# An antibody Fv against the lipoyl-binding domain of a glycine cleavage H protein

Let's begin with our starting design, an antibody Fv that sits along a strand of its target and reaches across to a nearby helix. The target is the lipoyl-binding domain of probable glycine cleavage system H protein 1 from Sulfolobus acidocaldarius.

Here is the target: IATVGITDYAQKKLKDIVGIELPQVGREVTIGEQVAVVESVKAAADIFSPLSGSVLEVNKELQSSPETINKDPYGRGWIFKLK

And here is the starting design: VH: QVQLVQSGAEVKKPGASVKVSCKGSGYTFTDRAIHWVRQAPGQRLEWIGEIDPRHGVAYYNQKFKGRVTLTVDISASTAYMELSSLRSEDTAVYYCARRIVLPNYLEYLDVWGQGTLVTVSS VL: DVVMTQSPLSLPVTPGEPASISCRSSQSLDDSDGDSYLNWYLQKPGQSPQLLIYGASNRASGVPDRFSGSGSGTDFTLKISRVEAEDVGVYYCMQVGDFPYTFGQGTKVEIK

Co-folded model of the target and the binder:
């Protein structure tokens, strides 16, 4: 199981994150496929899958509180999990 | 010798799309991010975005929101920038460039492609 | 966006004389370790940009020692101790601290 998010350095460069597009749970993805989108007022990020697999879980908290990525990118700011 | 080679010049009409390629050689392609920068005639350089195949992420200047897509074909060691809904102000030379990141997180663009002129005119 | 302001925008120089180019940012480019996220590029006529200086003061490989960079925070300077004919072109500072990355207006250096 792989947990995917962005680094602390990346969230600092993006500044305040205001939105996110999460994948559907159960979606099959291949390595390099775009899976999620993180948006700030100044920039956007496409998150590609690092592995082939299926989406096991998404962090639904981010839909109402995307700034959690800024506050805790390695902990509570995770975006999706793959198996 | 590290090299980035871009596709040839393009002439497009407003509303069309353009896809510029950037083929890397002389290094392990997935080890380094590729940045895209453009320069309209007589204007300063303008950052479009970055694609990092090692970390699986692409970052975009919000100015281009919804119009630019960065992709890579790892097997071909080639990065692509696609810009849609072209306007006359998109006329520019488009460059790709390789990013180096040092252990202290200083970063810079060390090798640049030769540039691709995209002309948008009716 | 971080605004990068260069001065002068045009710099005619006599060969063998020094040149100095200023770059100012609208916010600090330093991190907590004191590193400055400011790079300098030269675009010679008809060519792609080439890296001169990274991290405000570090010369890139192959760049002659007549080029030096200094500064921190919001104020940065590129100096050429003795300008040579091959140094003509447009010099850009670039911040790489915050997205979107931004460039200065450019300083055109020419021999005269």
């Amino acid at each position: 199981i792989a947990t995917v998010g962005i680094t602390d350095y990346a969230q600092k460069k993006l500044k305040d994150i205001v939105g996110i597009e999460l994948p559907q749970v159960g979606r099959e993805v291949t390595i390099g496929e775009q899976v999620a989108v993180v948006e700030s007022v100044k920039a956007a990020a496409d998150i590609f899958s690092p592995l082939s697999g299926s989406v096991l879980e998404v962090n639904k908290e981010l839909q109402s509180s995307p700034e959690t990525i800024n506050k805790d990118p390695y902990g509570r700011g995770w975006i999706f999990k793959l198996k | 010798q590290v090299q980035l080679v871009q596709s040839g010049a393009e002439v497009k009409k407003p509303g069309a799309s353009v896809k510029v390629s950037c083929k890397g050689s002389g290094y392990t392609f997935t080890d380094r991010a590729i940045h895209w920068v453009r320069q309209a005639p007589g204007q300063r350089l303008e950052w479009i975005g970055e694609i990092d195949p090692r970390h699986g992420v692409a970052y975009y200047n919000q100015k281009f929101k919804g119009r630019v897509t960065l992709t890579v074909d790892i097997s071909a060691s080639t990065a692509y920038m696609e810009l849609s809904s072209l306007r006359s102000e998109d006329t520019a030379v488009y460059y790709c460039a390789r990013r180096i990141v040092l252990p202290n997180y200083l970063e810079y663009l060390d090798v640049w492609g030769q540039g691709t002129l995209v002309t948008v005119s009716s | 966006d971080v605004v990068m302001t260069q001065s002068p925008l045009s710099l005619p120089v006599t060969p063998g004389e020094p040149a100095s180019i200023s770059c100012r940012s609208s916010q600090s480019l330093d991190d907590s370790d004191g590193d400055s996220y400011l790079n300098w590029y030269l675009q010679k006529p008809g060519q792609s940009p080439q890296l001169l200086i990274y991290g405000a003061s570090n010369r890139a490989s192959g760049v002659p020692d007549r080029f030096s960079g200094s500064g921190s925070g919001t104020d940065f300077t590129l100096k050429i101790s003795r300008v040579e004919a091959e140094d003509v072109g447009v010099y850009y500072c670039m911040q790489v601290g915050d997205f979107p990355y931004t460039f200065g207006q450019g300083t055109k250096v020419e021999i005269k």

All the structures and binding outcomes are computed, and none has been measured. Numbering runs sequentially along each chain. H: and L: mark the antibody's heavy and light chains, and residues without a prefix belong to the target.

In and just after CDR-H2, H:G56, H:A58 and H:Y60 form backbone hydrogen bonds with the target strand at F48, D46 and A44. H:Y59 rests against A10, L14 and A45, between helix and strand. Nearby, H:E107 pairs with K13 and L:D98 with K15. Each round starts from the best design so far, which we call the baseline.

## Round 1

We change Y to K at position H:59, and the binder's predicted hold on the target loosens sharply. The tyrosine covers the nonpolar side chains of A10, L14 and A45, whereas the lysine variant has no reliable placement on the target. A positive charge plausibly suits that patch poorly, especially with K13 nearby.

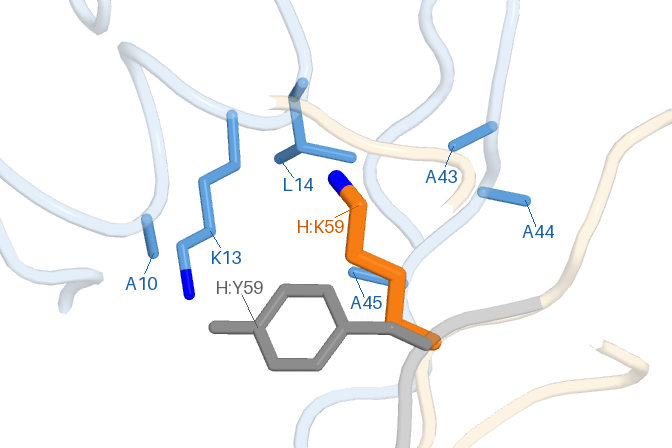
Y to K at H:59 is overlaid on the baseline pose near target A10, L14 and A45, with the old side chain gray, the new one orange and target residues blue. The close-ups each come from a single predicted structure, whose polar contacts are dashed; the text follows the consensus of the predictions, so the two can differ.

## Round 2

It would seem that A to Y at position H:58, with D to W at position L:98, leaves predicted affinity lower. In the baseline, the alanine lies against F48 and the CDR-L3 aspartate forms a salt bridge with K15. The variant's position is uncertain, so either crowding at the strand or the missing charge could be responsible.

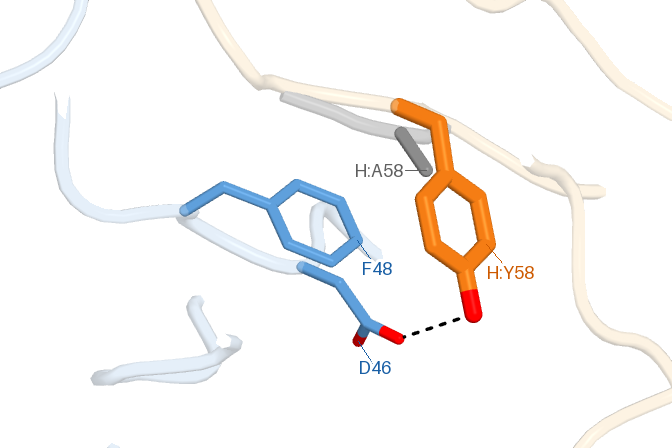
A to Y at H:58 is shown with target D46 and F48.

## Round 3

Combining A to T at position H:58 with L to P at position H:102 seems to diminish computed affinity. H:A58 bonds to the backbone of D46, while H:L102, in CDR-H3, has no lasting target contact. We get no dependable new complex. Threonine might fit badly beside F48, or proline might reshape its loop.

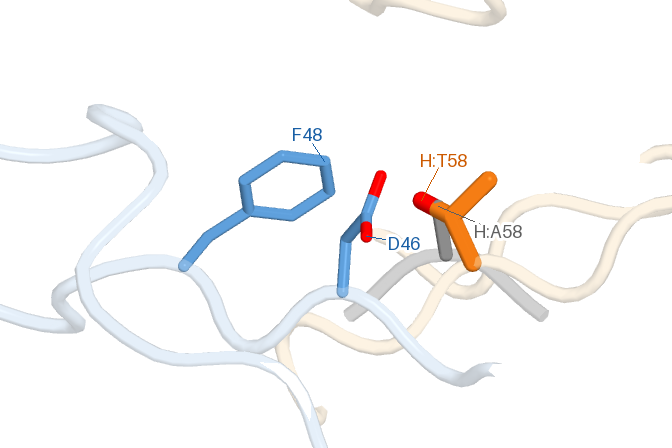
A to T at H:58 appears beside target D46 and F48.

## Round 4

The variant with Y to M at position H:105 is predicted to bind more strongly. This CDR-H3 tyrosine only grazes Y9 on the target helix, while methionine settles against it. A flexible, nonpolar side chain may adapt more easily to the target's ring. We carry H:M105 forward.

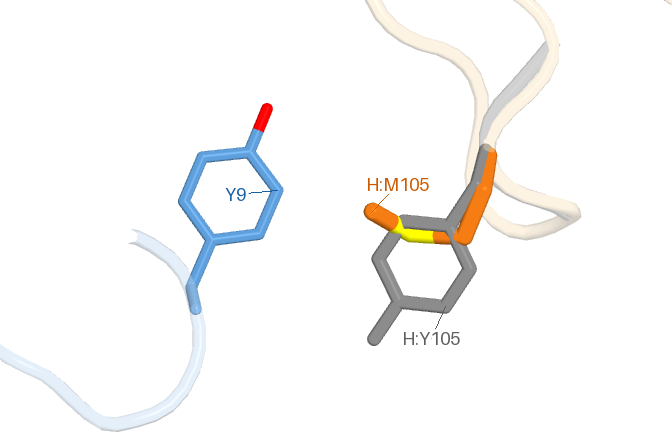
Y to M at H:105 is shown near target Y9, with the old binder overlaid on the new pose.

## Round 5

With Y to F at position H:59 and P to D at position L:100, the modelled hold loosens greatly. The tyrosine now touches K13, L14 and A45, and the proline just brushes K42. The variant cannot be placed with confidence. Losing the hydroxyl could matter, but so could losing a proline that may shape CDR-L3.

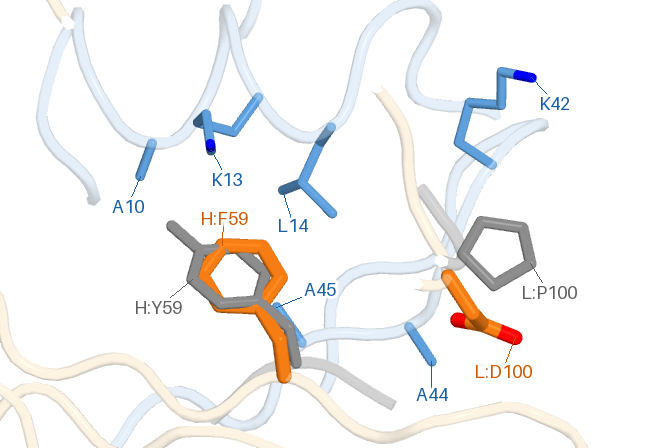
Y to F at H:59 and P to D at L:100 appear with target K13, L14, K42 and A45.

## Round 6

E to K at position H:50, together with A to K at position H:58, would seem to leave predicted affinity far lower. In this baseline, H:E50 of CDR-H2 forms a salt bridge with K13, and H:A58 lies against F48. No clear binding arrangement emerges. Repulsion from K13 is a reasonable suspect, though we cannot separate it from the added bulk and charge at H:58.

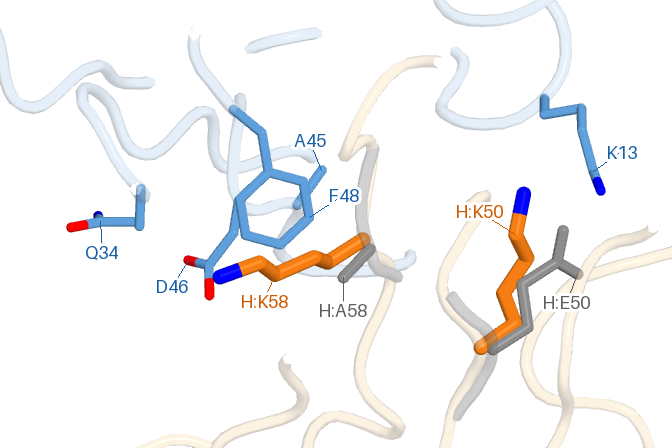
E to K at H:50 and A to K at H:58 are overlaid on the baseline pose near target K13, D46 and F48.

## Round 7

Changing E to D at position H:50 seems to diminish predicted affinity. Aspartate keeps the charge but makes no consistent target contact. Elsewhere, L:Y101 gains a hydrogen bond to K13, and L:D98 stops resting against K42. Aspartate is one carbon shorter than glutamate, so the lost salt bridge to K13 suggests that reach matters as well as charge.

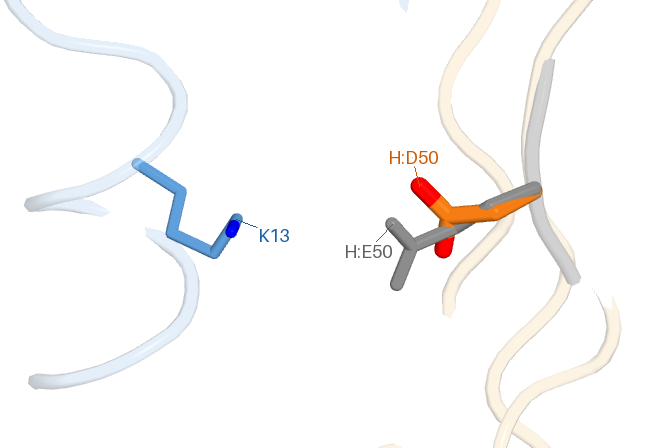
E to D at H:50 is shown with target K13.

## Round 8

The variant with E to Y at position H:50 is expected to bind much less strongly. Its placement is unresolved, but a neutral ring cannot replace the salt bridge to K13. Lysine, aspartate and tyrosine are all consistent with one reading: this position needs a negative charge on a long enough side chain.

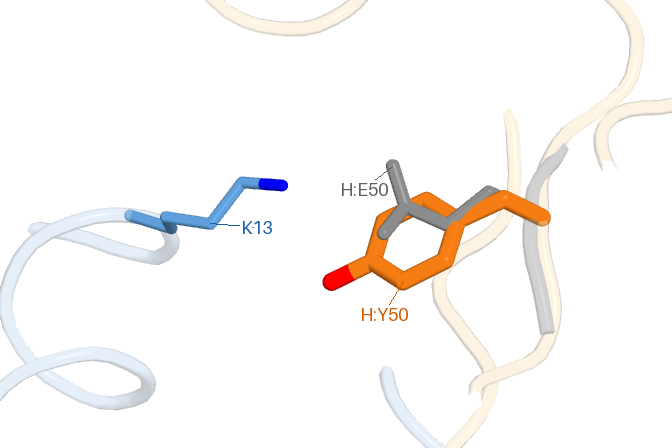
E to Y at H:50 is overlaid on the baseline pose beside target K13.

## Round 9

With A to T at position H:58, Y to F at position H:108 and V to S at position L:96, the computed hold loosens markedly. Of the original residues, only the alanine steadily touches the target, at D46 and F48. We have no trustworthy structure for the variant. Threonine is again a suspect, but the other changes might disturb CDR-H3 or CDR-L3 from within.

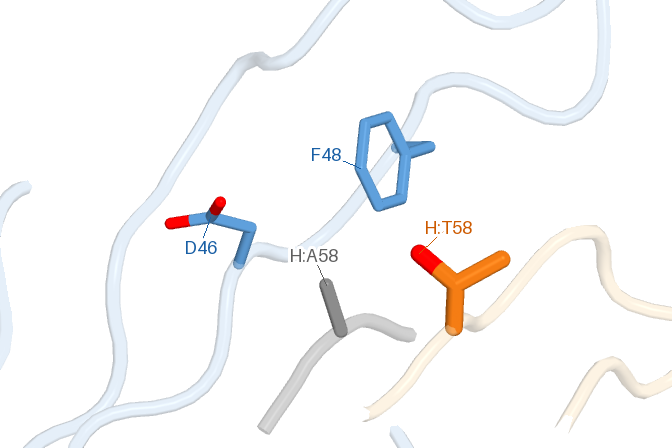
A to T at H:58 is drawn with target D46 and F48.

## Round 10

It would seem that V to I at position H:57, with F to L at position L:99, leaves predicted affinity far higher. Valine only skims the strand from A45 to F48, whereas isoleucine, one carbon larger, nestles against A45 and I47. In CDR-L3, leucine keeps phenylalanine's contacts with K13 and A43 but gives up K42. Meanwhile, L:Y101 gains a hydrogen bond to K13, and H:Y59 loses touch with A45.

Fuller nonpolar contact along the strand is an attractive explanation, although neither change is tested alone. Both enter the baseline.

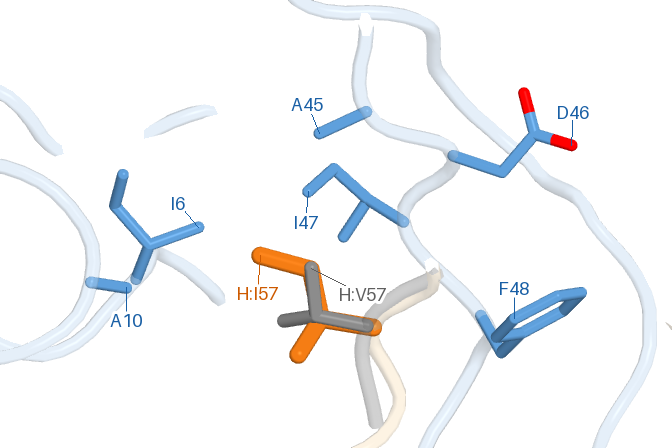
V to I at H:57 is shown with target A45, D46, I47 and F48.

## Round 11

Changing M to V at position H:105 seems to leave computed affinity about intact. Valine meets Y9 as methionine does. H:Q62 gains a hydrogen bond to the A43 backbone and H:E107 a salt bridge to K13, while L:Y101 loses its bond to K13. Apparently either modest nonpolar side chain can serve here. The baseline keeps methionine.

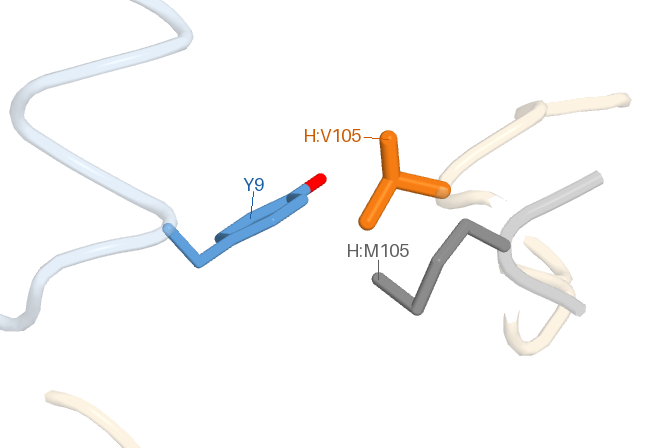
M to V at H:105 appears beside target Y9.

## Round 12

The variant with A to L at position H:58, M to F at position H:105 and L to D at position L:99 is predicted to bind far less strongly. Here the antibody sits differently. H:58 loses D46 and F48, H:105 moves from Y9 to K13, L14 and A43, and L:99 trades K13 and A43 for a salt bridge with K15. The new contacts apparently fail to make up for the old ones, and we cannot say which change drives the shift.

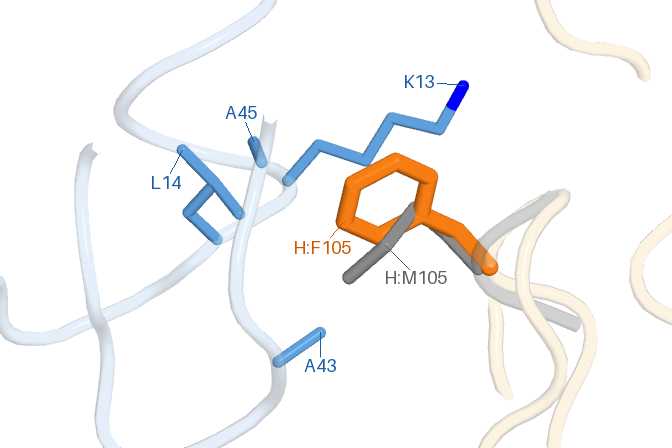
M to F at H:105 is shown near target K13, L14 and A43, with the old binder overlaid on the new pose.

## Round 13

With Y to H at position H:59, D to Y at position L:98 and Y to F at position L:101, the predicted hold loosens severely. In the baseline, H:Y59 leans on K13 and L14, L:D98 pairs with K15 and K42, and L:Y101 hydrogen-bonds to K13. The new contacts are uncertain, but removing a carboxylate and a hydroxyl plausibly leaves these lysines short of partners.

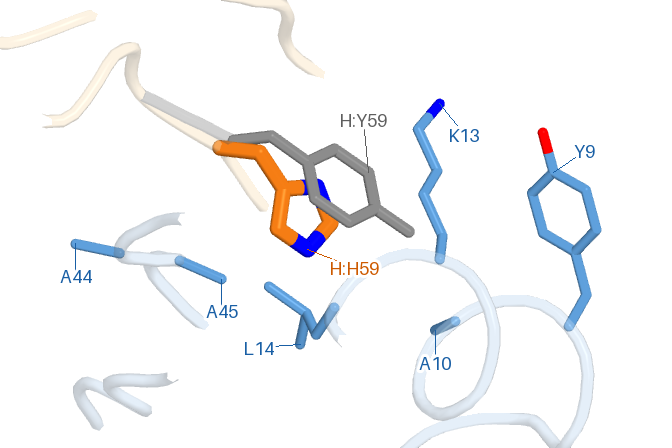
Y to H at H:59 is overlaid on the baseline pose near target A10, K13, L14 and A45.

## Round 14

A to H at position H:58, D to W at position L:98 and L to Y at position L:99 would seem to leave modelled affinity much lower. Rings replace the alanine beside F48, the aspartate serving K15 and K42, and the leucine against K13 and A43. No convincing complex results. Bulk and lost charge may both contribute.

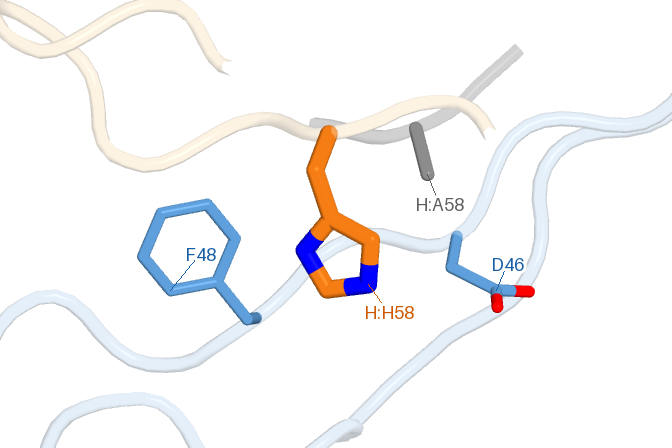
A to H at H:58 is shown with target D46 and F48.

## Round 15

Together, R to H at position H:32, Y to V at position H:59 and G to F at position L:97 seem to enhance predicted affinity. Valine keeps tyrosine's contact with L14 and lets go of K13. Neither H:32, in CDR-H1, nor L:97, in CDR-L3, steadily touches the target before or after.

Elsewhere, H:H55 now meets T7, H:Q62 meets K42 and H:V101 meets Y9, while L:L99 loses A43 and L:Y101 its hydrogen bond to K13. The interface may be resettling, but the contacts single out no one cause. All three changes go forward.

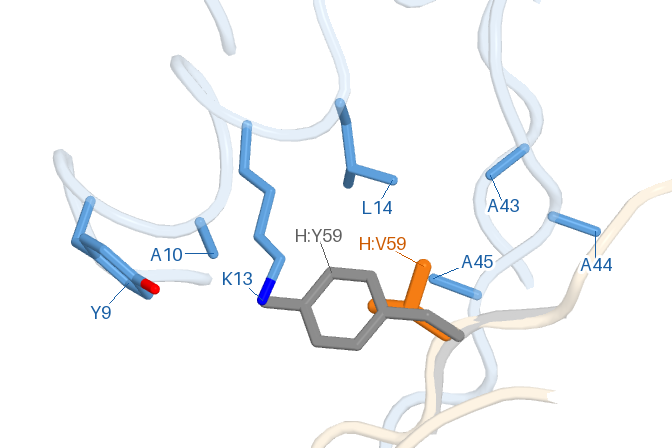
Y to V at H:59 appears with target A10, K13, L14 and A45.

## Round 16

The variant with H to Y at position H:55, M to F at position H:105 and L to D at position L:99 is expected to bind far less strongly. In the baseline, H:H55 touches T7, H:M105 touches Y9 and K12, and L:L99 touches K13 and L14. We cannot reliably position the variant. A charge beside nonpolar L14 may be costly, as may the larger rings.

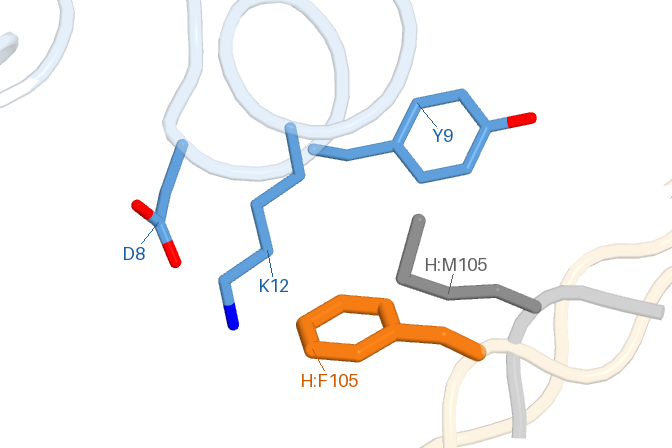
M to F at H:105 is shown with target D8, Y9 and K12.

## Round 17

With D to Y at position L:98, the computed hold loosens dramatically. The aspartate lies against K42 and forms a salt bridge with it, while the tyrosine variant finds no well-defined seat. This time the change stands alone, which supports the idea that a small acidic residue suits this lysine-bearing loop better than a bulky neutral one.

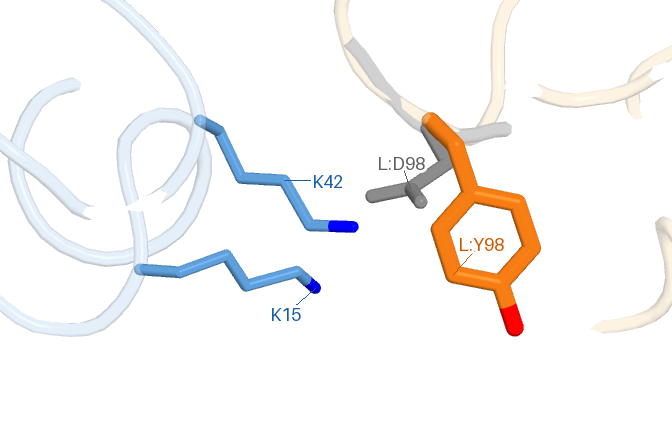
D to Y at L:98 is overlaid on the baseline pose near target K15 and K42.

## What this target wants

The best design is the one from round 15: VH: QVQLVQSGAEVKKPGASVKVSCKGSGYTFTDHAIHWVRQAPGQRLEWIGEIDPRHGIAVYNQKFKGRVTLTVDISASTAYMELSSLRSEDTAVYYCARRIVLPNMLEYLDVWGQGTLVTVSS VL: DVVMTQSPLSLPVTPGEPASISCRSSQSLDDSDGDSYLNWYLQKPGQSPQLLIYGASNRASGVPDRFSGSGSGTDFTLKISRVEAEDVGVYYCMQVFDLPYTFGQGTKVEIK

It carries H:H32, H:I57, H:V59, H:M105, L:F97 and L:L99. Its interface is modelled with confidence, and it is predicted to bind far better than the start.

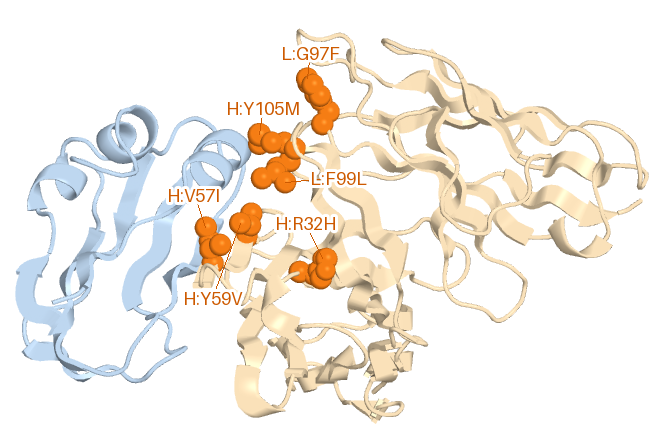
The whole final complex shows the target in pale blue and the binder in pale orange, with side chains that differ from the start as orange spheres.

The predictions favor backbone pairing with the target strand through H:56, H:58 and H:60. Alanine is the safest choice at H:58: every larger replacement fares worse, though always alongside other changes.

They also favor moderate nonpolar side chains: methionine or valine at H:105 against Y9, isoleucine at H:57 against A45 and I47, valine at H:59 against L14, and leucine at L:99 against K13 and L14. The last three have support only in combinations.

Finally, they favor acidic partners for the target's lysines, especially glutamate at H:50 for K13 and aspartate at L:98 for K42. They argue against shortening that glutamate, replacing either acid with an aromatic ring, or putting a positive charge at H:59.